The target was nitrogen regulatory protein P-II, a bacterial signalling protein that helps control nitrogen metabolism.

Target sequence: MIKIEAIVRTSRFEAVKDALTQIGIQGITVSEVKGCGKQKGAVEHYRGSEYEIILHPKVKIEIVTVKDNMDKIIAAIEYGARTGEIGDGKIFVSEIIEAVQVRTGQRGVGVL

The starting design was a 70-residue minibinder: QSPASVRMKLFKRAAKYFDLKTAQGLRNALSAYRKDLKEQEGMPDAKKEDIEYLKKSIKDLEKKLKKAEQ

Backbone model:
Amino acid sequence: MIKIEAIVRTSRFEAVKDALTQIGIQGITVSEVKGCGKQKGAVEHYRGSEYEIILHPKVKIEIVTVKDNMDKIIAAIEYGARTGEIGDGKIFVSEIIEAVQVRTGQRGVGVL
Amino acid sequence: QSPASVRMKLFKRAAKYFDLKTAQGLRNALSAYRKDLKEQEGMPDAKKEDIEYLKKSIKDLEKKLKKAEQ
């Protein structure tokens, strides 16, 4: 089992959601977050040319699924999210050692 | 690597995973191909062969959907 976490531009979320639907992925968790990286937002600013850390709204998408879905989910997210500019975001994949359905106490890949 | 060709490469990779076996999968694929065609037609660096590929793919999918809905 794997968890896929994608941090994408808020403006690209709808395109990512559509792309995931098109490949049959529906169990997603979405949260609004703020982040920074190498995005150009640090120069848009404020009060002259002073350096400061600026956080931008982003969307985090979390998907827990079987390993066989990894490549198709990454392809869908890349297509939906990519503009070619700095700040497009990142995709992280991690191993999940256990999933538990709270309602039943059932365990393993069958609860996804 | 031009912006249009990067978009086309990413589209083709995602499109490998479309469900083409059900009527609903074909409707979803048609929607995706039509959106990508519109995007490519709006890009000044889009290749004519990629636009023709998308148009042909849409025609083929329309025929498959018509059969699936009979």

The site was largely helical. On the target, it took in Arg12, the stretch from Asp18 to Ile23, the helix face from Asp71 to Tyr79, and Arg82 in the following loop. The binder met it with its first two helices and the loop between them. All structures and outcomes here were predicted by computation, not measured in experiments.

## Trial 1: Tyr17

The substitution p.Tyr17Thr replaced a ring on the binder's first helix that lay against target Ile23, Asp71 and Lys72. It appeared highly detrimental to predicted binding and was dropped. The variant could not be placed reliably on the target. Threonine was probably too short to cover the same surface.

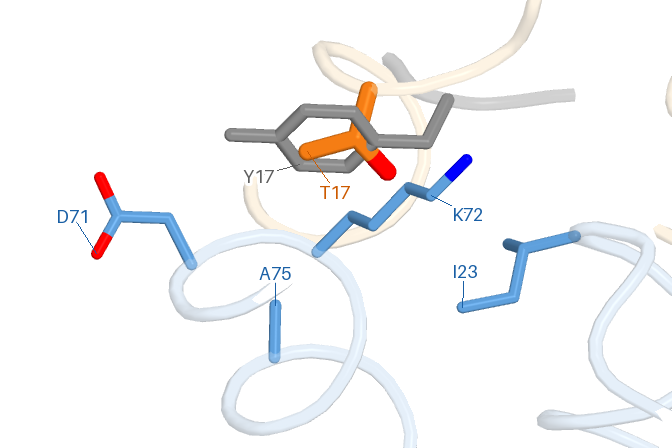
Close-up of p.Tyr17Thr, with the old side chain in gray, the new one in orange, and target Ile23, Asp71, Lys72 and Ala75 in blue. Dashes in these pictures mark polar contacts in a single prediction; a bond that most other predictions lack is treated as absent in the text.

## Trial 2: Arg7

In the first helix, p.Arg7Tyr removed an arginine that rested on target Tyr79 and hydrogen-bonded to the backbone of Tyr79 and Arg82, close to the like-charged Arg12. The change seemed to hurt modelled binding and was not kept. No dependable pose emerged, suggesting that the backbone bonding was worth more than relief from charge repulsion.

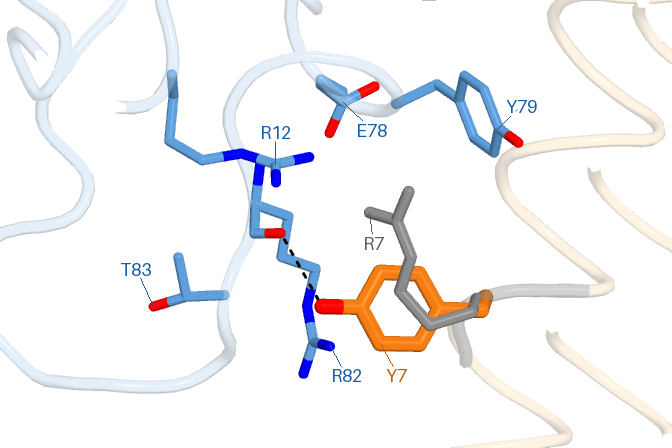
The p.Arg7Tyr substitution with target Arg12, Glu78, Tyr79, Arg82 and Thr83.

## Trial 3: Phe18

Binder Phe18, in the loop, sat against target Gln22 and Ile23. The binder carrying p.Phe18Asn was predicted to underperform the running best by a wide margin and was set aside. Its position on the target was uncertain. A small polar amide was presumably a poor replacement for a nonpolar ring beside isoleucine.

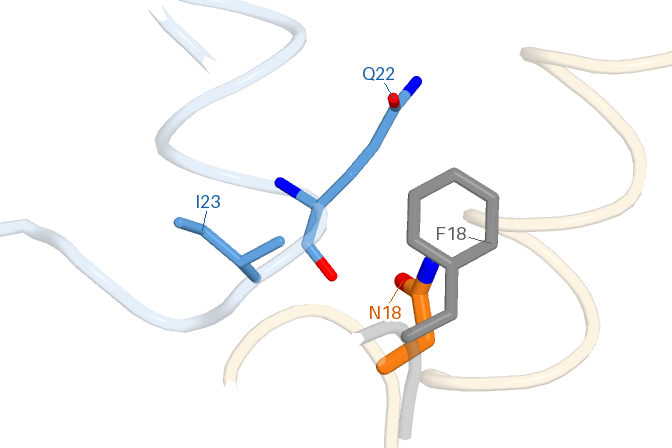
The p.Phe18Asn variant overlaid on the earlier design's pose, with target Gln22 and Ile23.

## Trial 4: Lys35

On the second helix, p.Lys35Tyr replaced the lysine that formed a salt bridge with target Asp18. It weakened the computed interaction and was discarded. The tyrosine only grazed target Tyr79, while binder Arg7 traded its backbone hydrogen bonds for a different bond to Tyr79. Losing the charge pair was a likely cost, though the shift at Arg7 may have contributed.

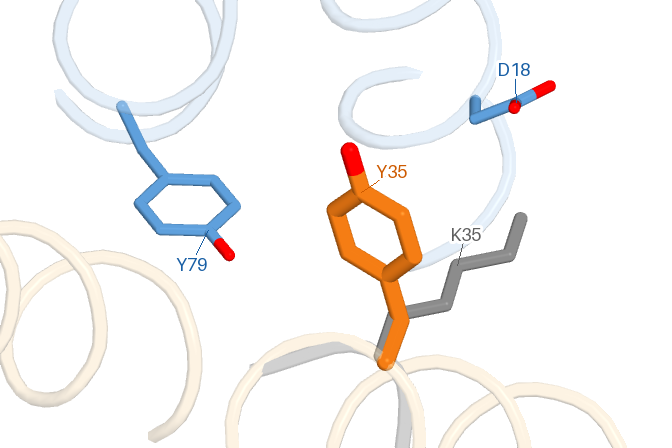
The p.Lys35Tyr substitution with target Asp18 and Tyr79.

## Trial 5: Asp36

Next along that helix, binder Asp36 hydrogen-bonded to target Tyr79. Engineered into the running best, p.Asp36Ala tightened predicted binding and was carried forward. Alanine made only faint contact with Tyr79, and binder Val6 and Arg7 lost their contacts with target Arg82. These losses did not explain the gain. Possibly the aspartate had been costly to shield from water, or alanine better stabilized the helix.

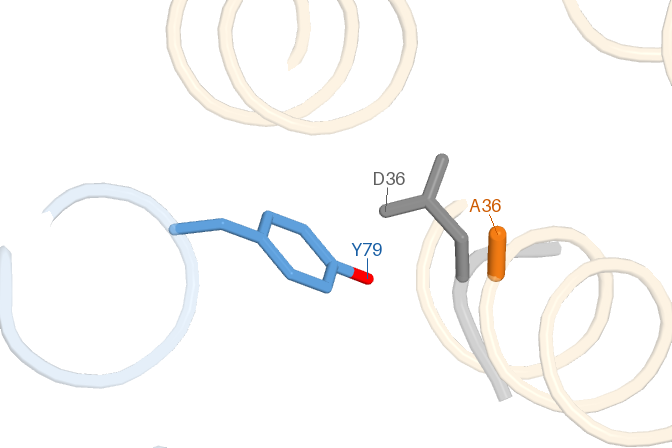
The p.Asp36Ala substitution beside target Tyr79.

## Trial 6: Glu39

The substitution p.Glu39Asp shortened a second-helix side chain that just brushed target Tyr79. Taken on its own, it appeared to disfavor modelled binding and was not retained. Aspartate made no lasting contact with the target, although binder Val6 and Arg7 regained theirs with Arg82. Glutamate's longer reach or greater helix preference may have mattered.

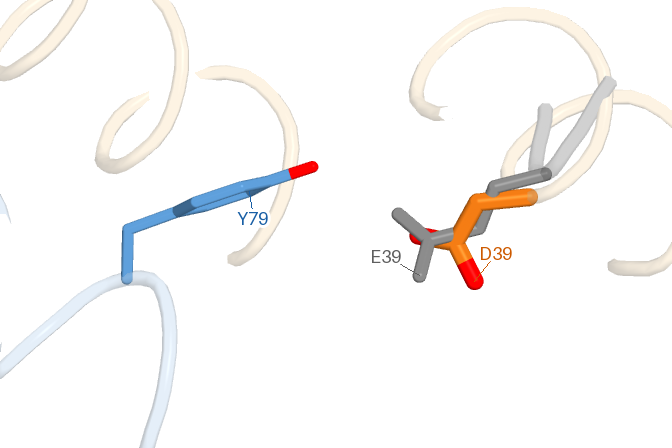
The p.Glu39Asp substitution near target Tyr79.

## Trial 7: Arg7

In the running best, binder Arg7 still lay on target Tyr79 and bonded to its backbone, near Arg12. Here p.Arg7Gln appeared detrimental to predicted binding, so arginine stayed. Glutamine kept the packing but lost the backbone bond, while binder Val6 met Arg82 and Glu39 hydrogen-bonded to Tyr79. As with tyrosine, removing the charge apparently could not make up for losing arginine's long, flexible hydrogen-bond donor.

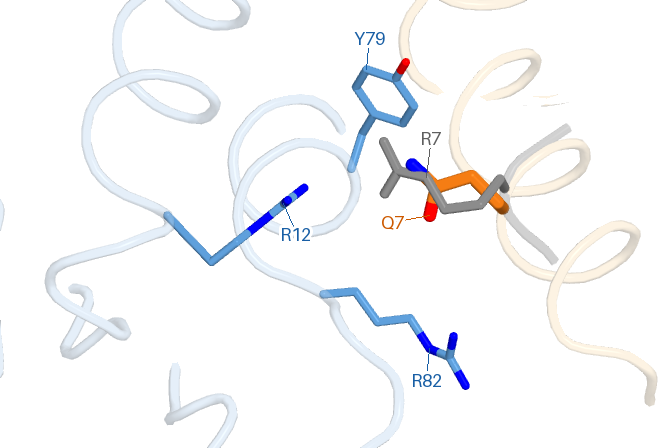
The p.Arg7Gln substitution with target Arg12, Tyr79 and Arg82.

## Trial 8: Ala32

On the second helix, p.Ala32Val enlarged a residue that sat against target Gln22. The change seemed to hurt computed binding and was dropped. Valine touched the same glutamine, so the contacts offered no explanation. Its branched side chain may have crowded the spot or suited the helix less well.

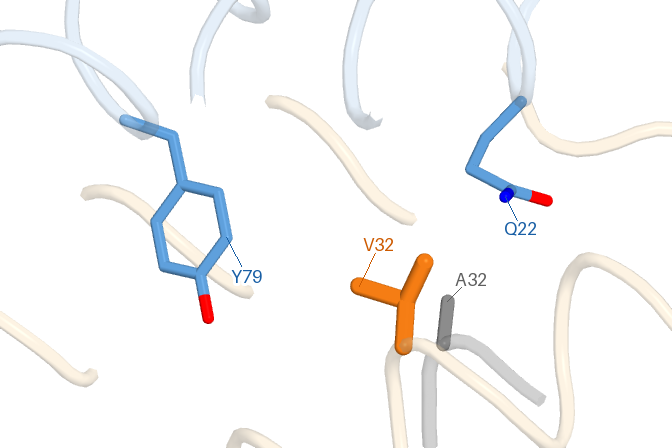
The p.Ala32Val substitution with target Gln22 and Tyr79.

## Trial 9: Arg13

Binder Arg13, on the first helix, formed a salt bridge with target Glu78. The design carrying p.Arg13Tyr underperformed the running best in predicted binding and went no further. Tyrosine leaned on target Ala75 instead. That modest nonpolar contact was probably worth less than the charge pair.

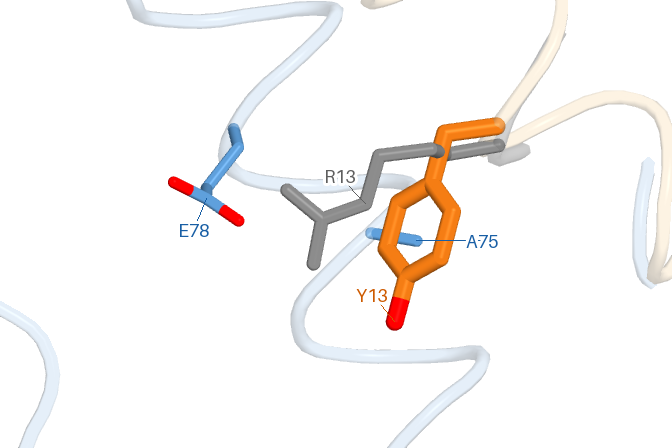
The p.Arg13Tyr substitution with target Ala75 and Glu78.

## Trial 10: Phe11

The substitution p.Phe11Ile removed a first-helix ring that rested against target Tyr79. It greatly weakened the modelled interaction and was discarded. The variant had no well-defined placement. Since isoleucine is also hydrophobic, the size and flat aromatic face of phenylalanine were probably what counted.

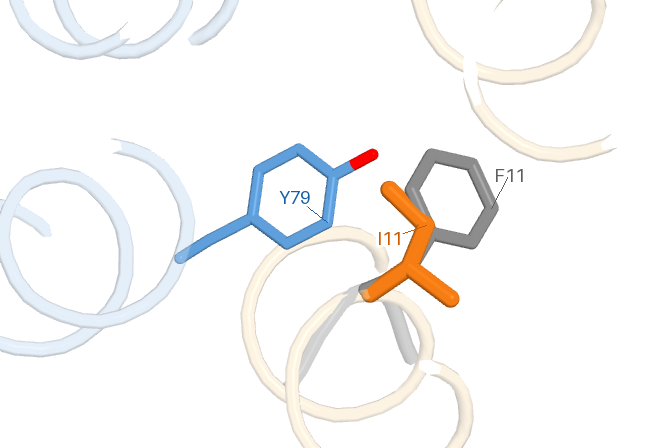
The p.Phe11Ile substitution beside target Tyr79.

## Trial 11: Tyr17

Binder Tyr17 now lay against target Asp71, Lys72 and Ala75. Introduced into the running best, p.Tyr17Trp loosened predicted binding and was not kept. Tryptophan held on to Asp71 and Lys72 but lost Ala75. Together with the threonine result, this suggested that an aromatic ring helped and that tyrosine's dimensions fitted the surface better.

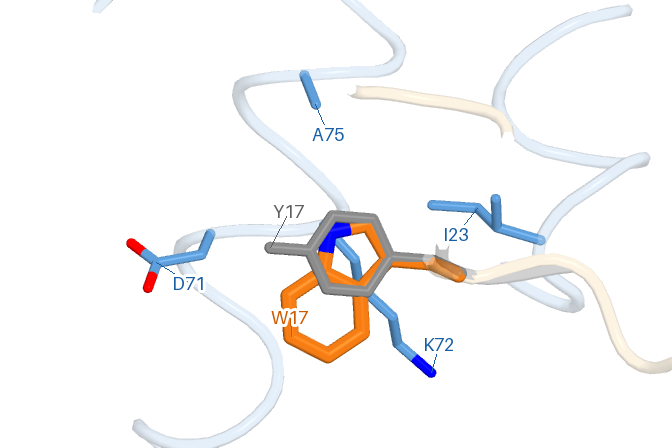
The p.Tyr17Trp substitution with target Ile23, Asp71, Lys72 and Ala75.

## Trial 12: Leu10

In the first helix, p.Leu10Ile swapped in an isomer of the residue nestled against target Glu78, Tyr79 and Arg82. By itself, it appeared to disfavor computed binding strongly, and leucine stayed. Isoleucine touched the same residues, and binder Val6 and Arg7 regained contact with Arg82, so the contacts did not account for the drop. Branching next to the backbone may have spoiled the close fit or strained the helix.

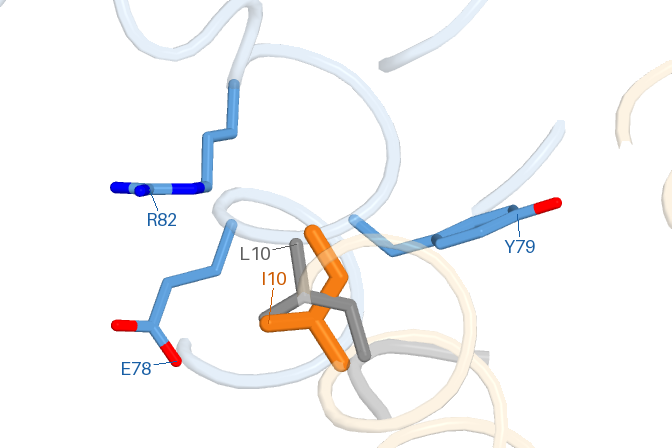
The p.Leu10Ile substitution with target Glu78, Tyr79 and Arg82.

## Trial 13: Ala14

Binder Ala14, on the first helix, only skimmed target Ile23, Ala75, Ala76 and Tyr79. The substitution p.Ala14Met appeared highly beneficial to predicted binding and joined p.Asp36Ala in the running best. Methionine packed against all of these and reached target Ala19, while binder Asn28 settled against Gln22. The long, flexible side chain probably filled a largely nonpolar hollow that alanine had left open.

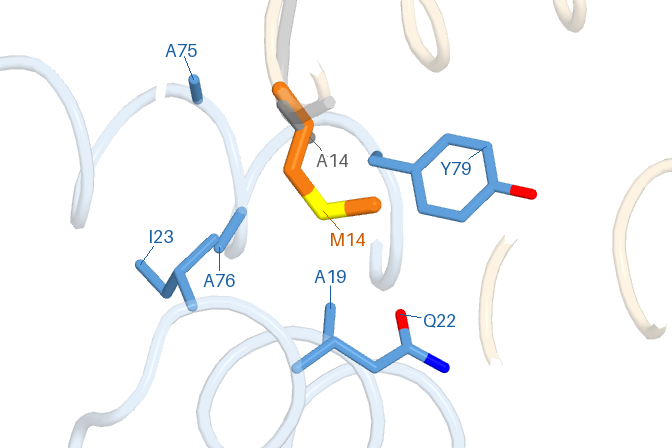
The p.Ala14Met substitution with target Ala19, Gln22, Ile23, Ala75, Ala76 and Tyr79.

## Trial 14: Glu39

The substitution p.Glu39Ile put a nonpolar residue in place of the binder glutamate that lightly touched target Tyr79. It seemed to hurt modelled binding badly and was dropped. No trustworthy pose was found, and so slight an original contact could not explain the result. Both isoleucine and aspartate are shorter and less helix-favoring than glutamate, so the cause may have lain in the binder's own structure.

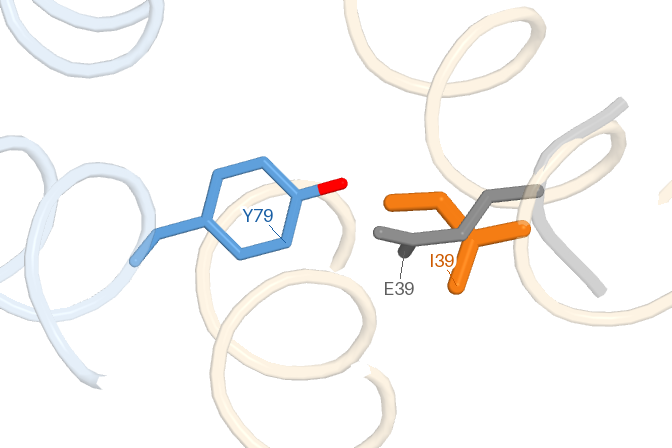
The p.Glu39Ile variant overlaid on the earlier design's pose, with target Tyr79.

## Trial 15: Phe18

In the loop, p.Phe18Tyr added a hydroxyl to the ring lying against target Gln22 and Ile23. This binder was predicted to underperform the running best and was set aside. Tyrosine kept the same partners, leaving no visible cause. Given the asparagine result, the position may have preferred a wholly nonpolar ring.

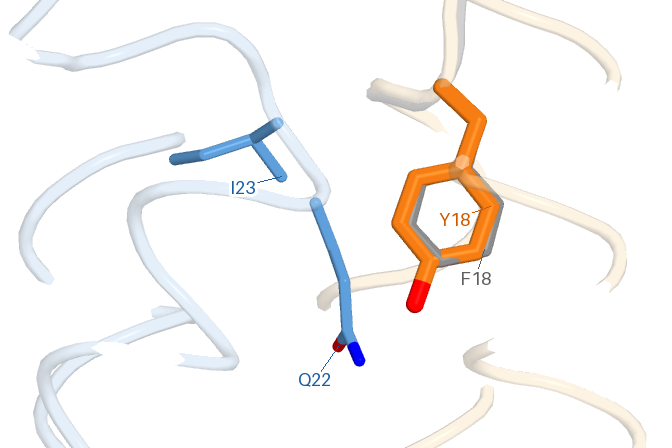
The p.Phe18Tyr substitution with target Gln22 and Ile23.

## Trial 16: Met14

The substitution p.Met14His replaced the binder methionine held among target Ala19, Ile23, Ala75, Ala76 and Tyr79. It left the predicted interaction about the same, so methionine was retained. Histidine packed against Ala19, Ala76 and Tyr79 and hydrogen-bonded to Gln22, while binder Asn28 lost its packing on Gln22. The new bond may have offset the reduced packing, and both residues apparently occupied space that alanine could not.

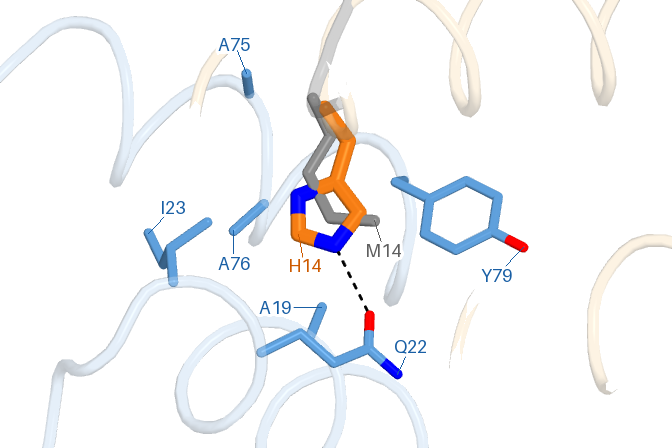
The p.Met14His substitution with target Ala19, Gln22, Ile23, Ala75, Ala76 and Tyr79.

## The resulting design

The best design overall was p.Ala14Met + p.Asp36Ala. It was predicted to bind far better than the start, and its interface was modelled with confidence.

Final sequence: QSPASVRMKLFKRMAKYFDLKTAQGLRNALSAYRKALKEQEGMPDAKKEDIEYLKKSIKDLEKKLKKAEQ

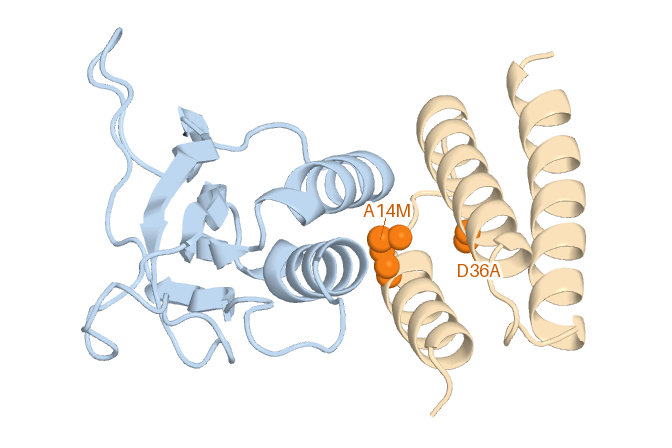
The final complex, with the target in pale blue, the binder in pale orange, and the side chains that differ from the start as orange spheres.

## What the target wanted

The predictions favored a closely fitted core built on the binder's first helix and the adjoining loop. Position 14 needed enough bulk to enter the hollow among target Ala19, Ile23, Ala75, Ala76 and Tyr79, with methionine and histidine serving about equally. Around it, the favored residues were Leu10 and Phe11 against target Tyr79, Tyr17 along Asp71, Lys72 and Ala75, and Phe18 over Gln22 and Ile23.

At the edges, the predictions favored long, positively charged binder side chains: Arg13 for target Glu78, Lys35 for Asp18, and Arg7 for the backbone of Tyr79, despite nearby Arg12. On the second helix, they preferred alanine at positions 32 and 36, and glutamate at 39 even though it made little contact.

The changes to avoid were shrinking the aromatic residues, trading salt bridges for rings, and introducing β-branched residues into the helices, which fared worse at positions 10, 11, 17, 32 and 39. Even close relatives of Leu10, Tyr17 and Phe18 lowered predicted binding. Added bulk was favored only at position 14, where the target seemed to have room for it.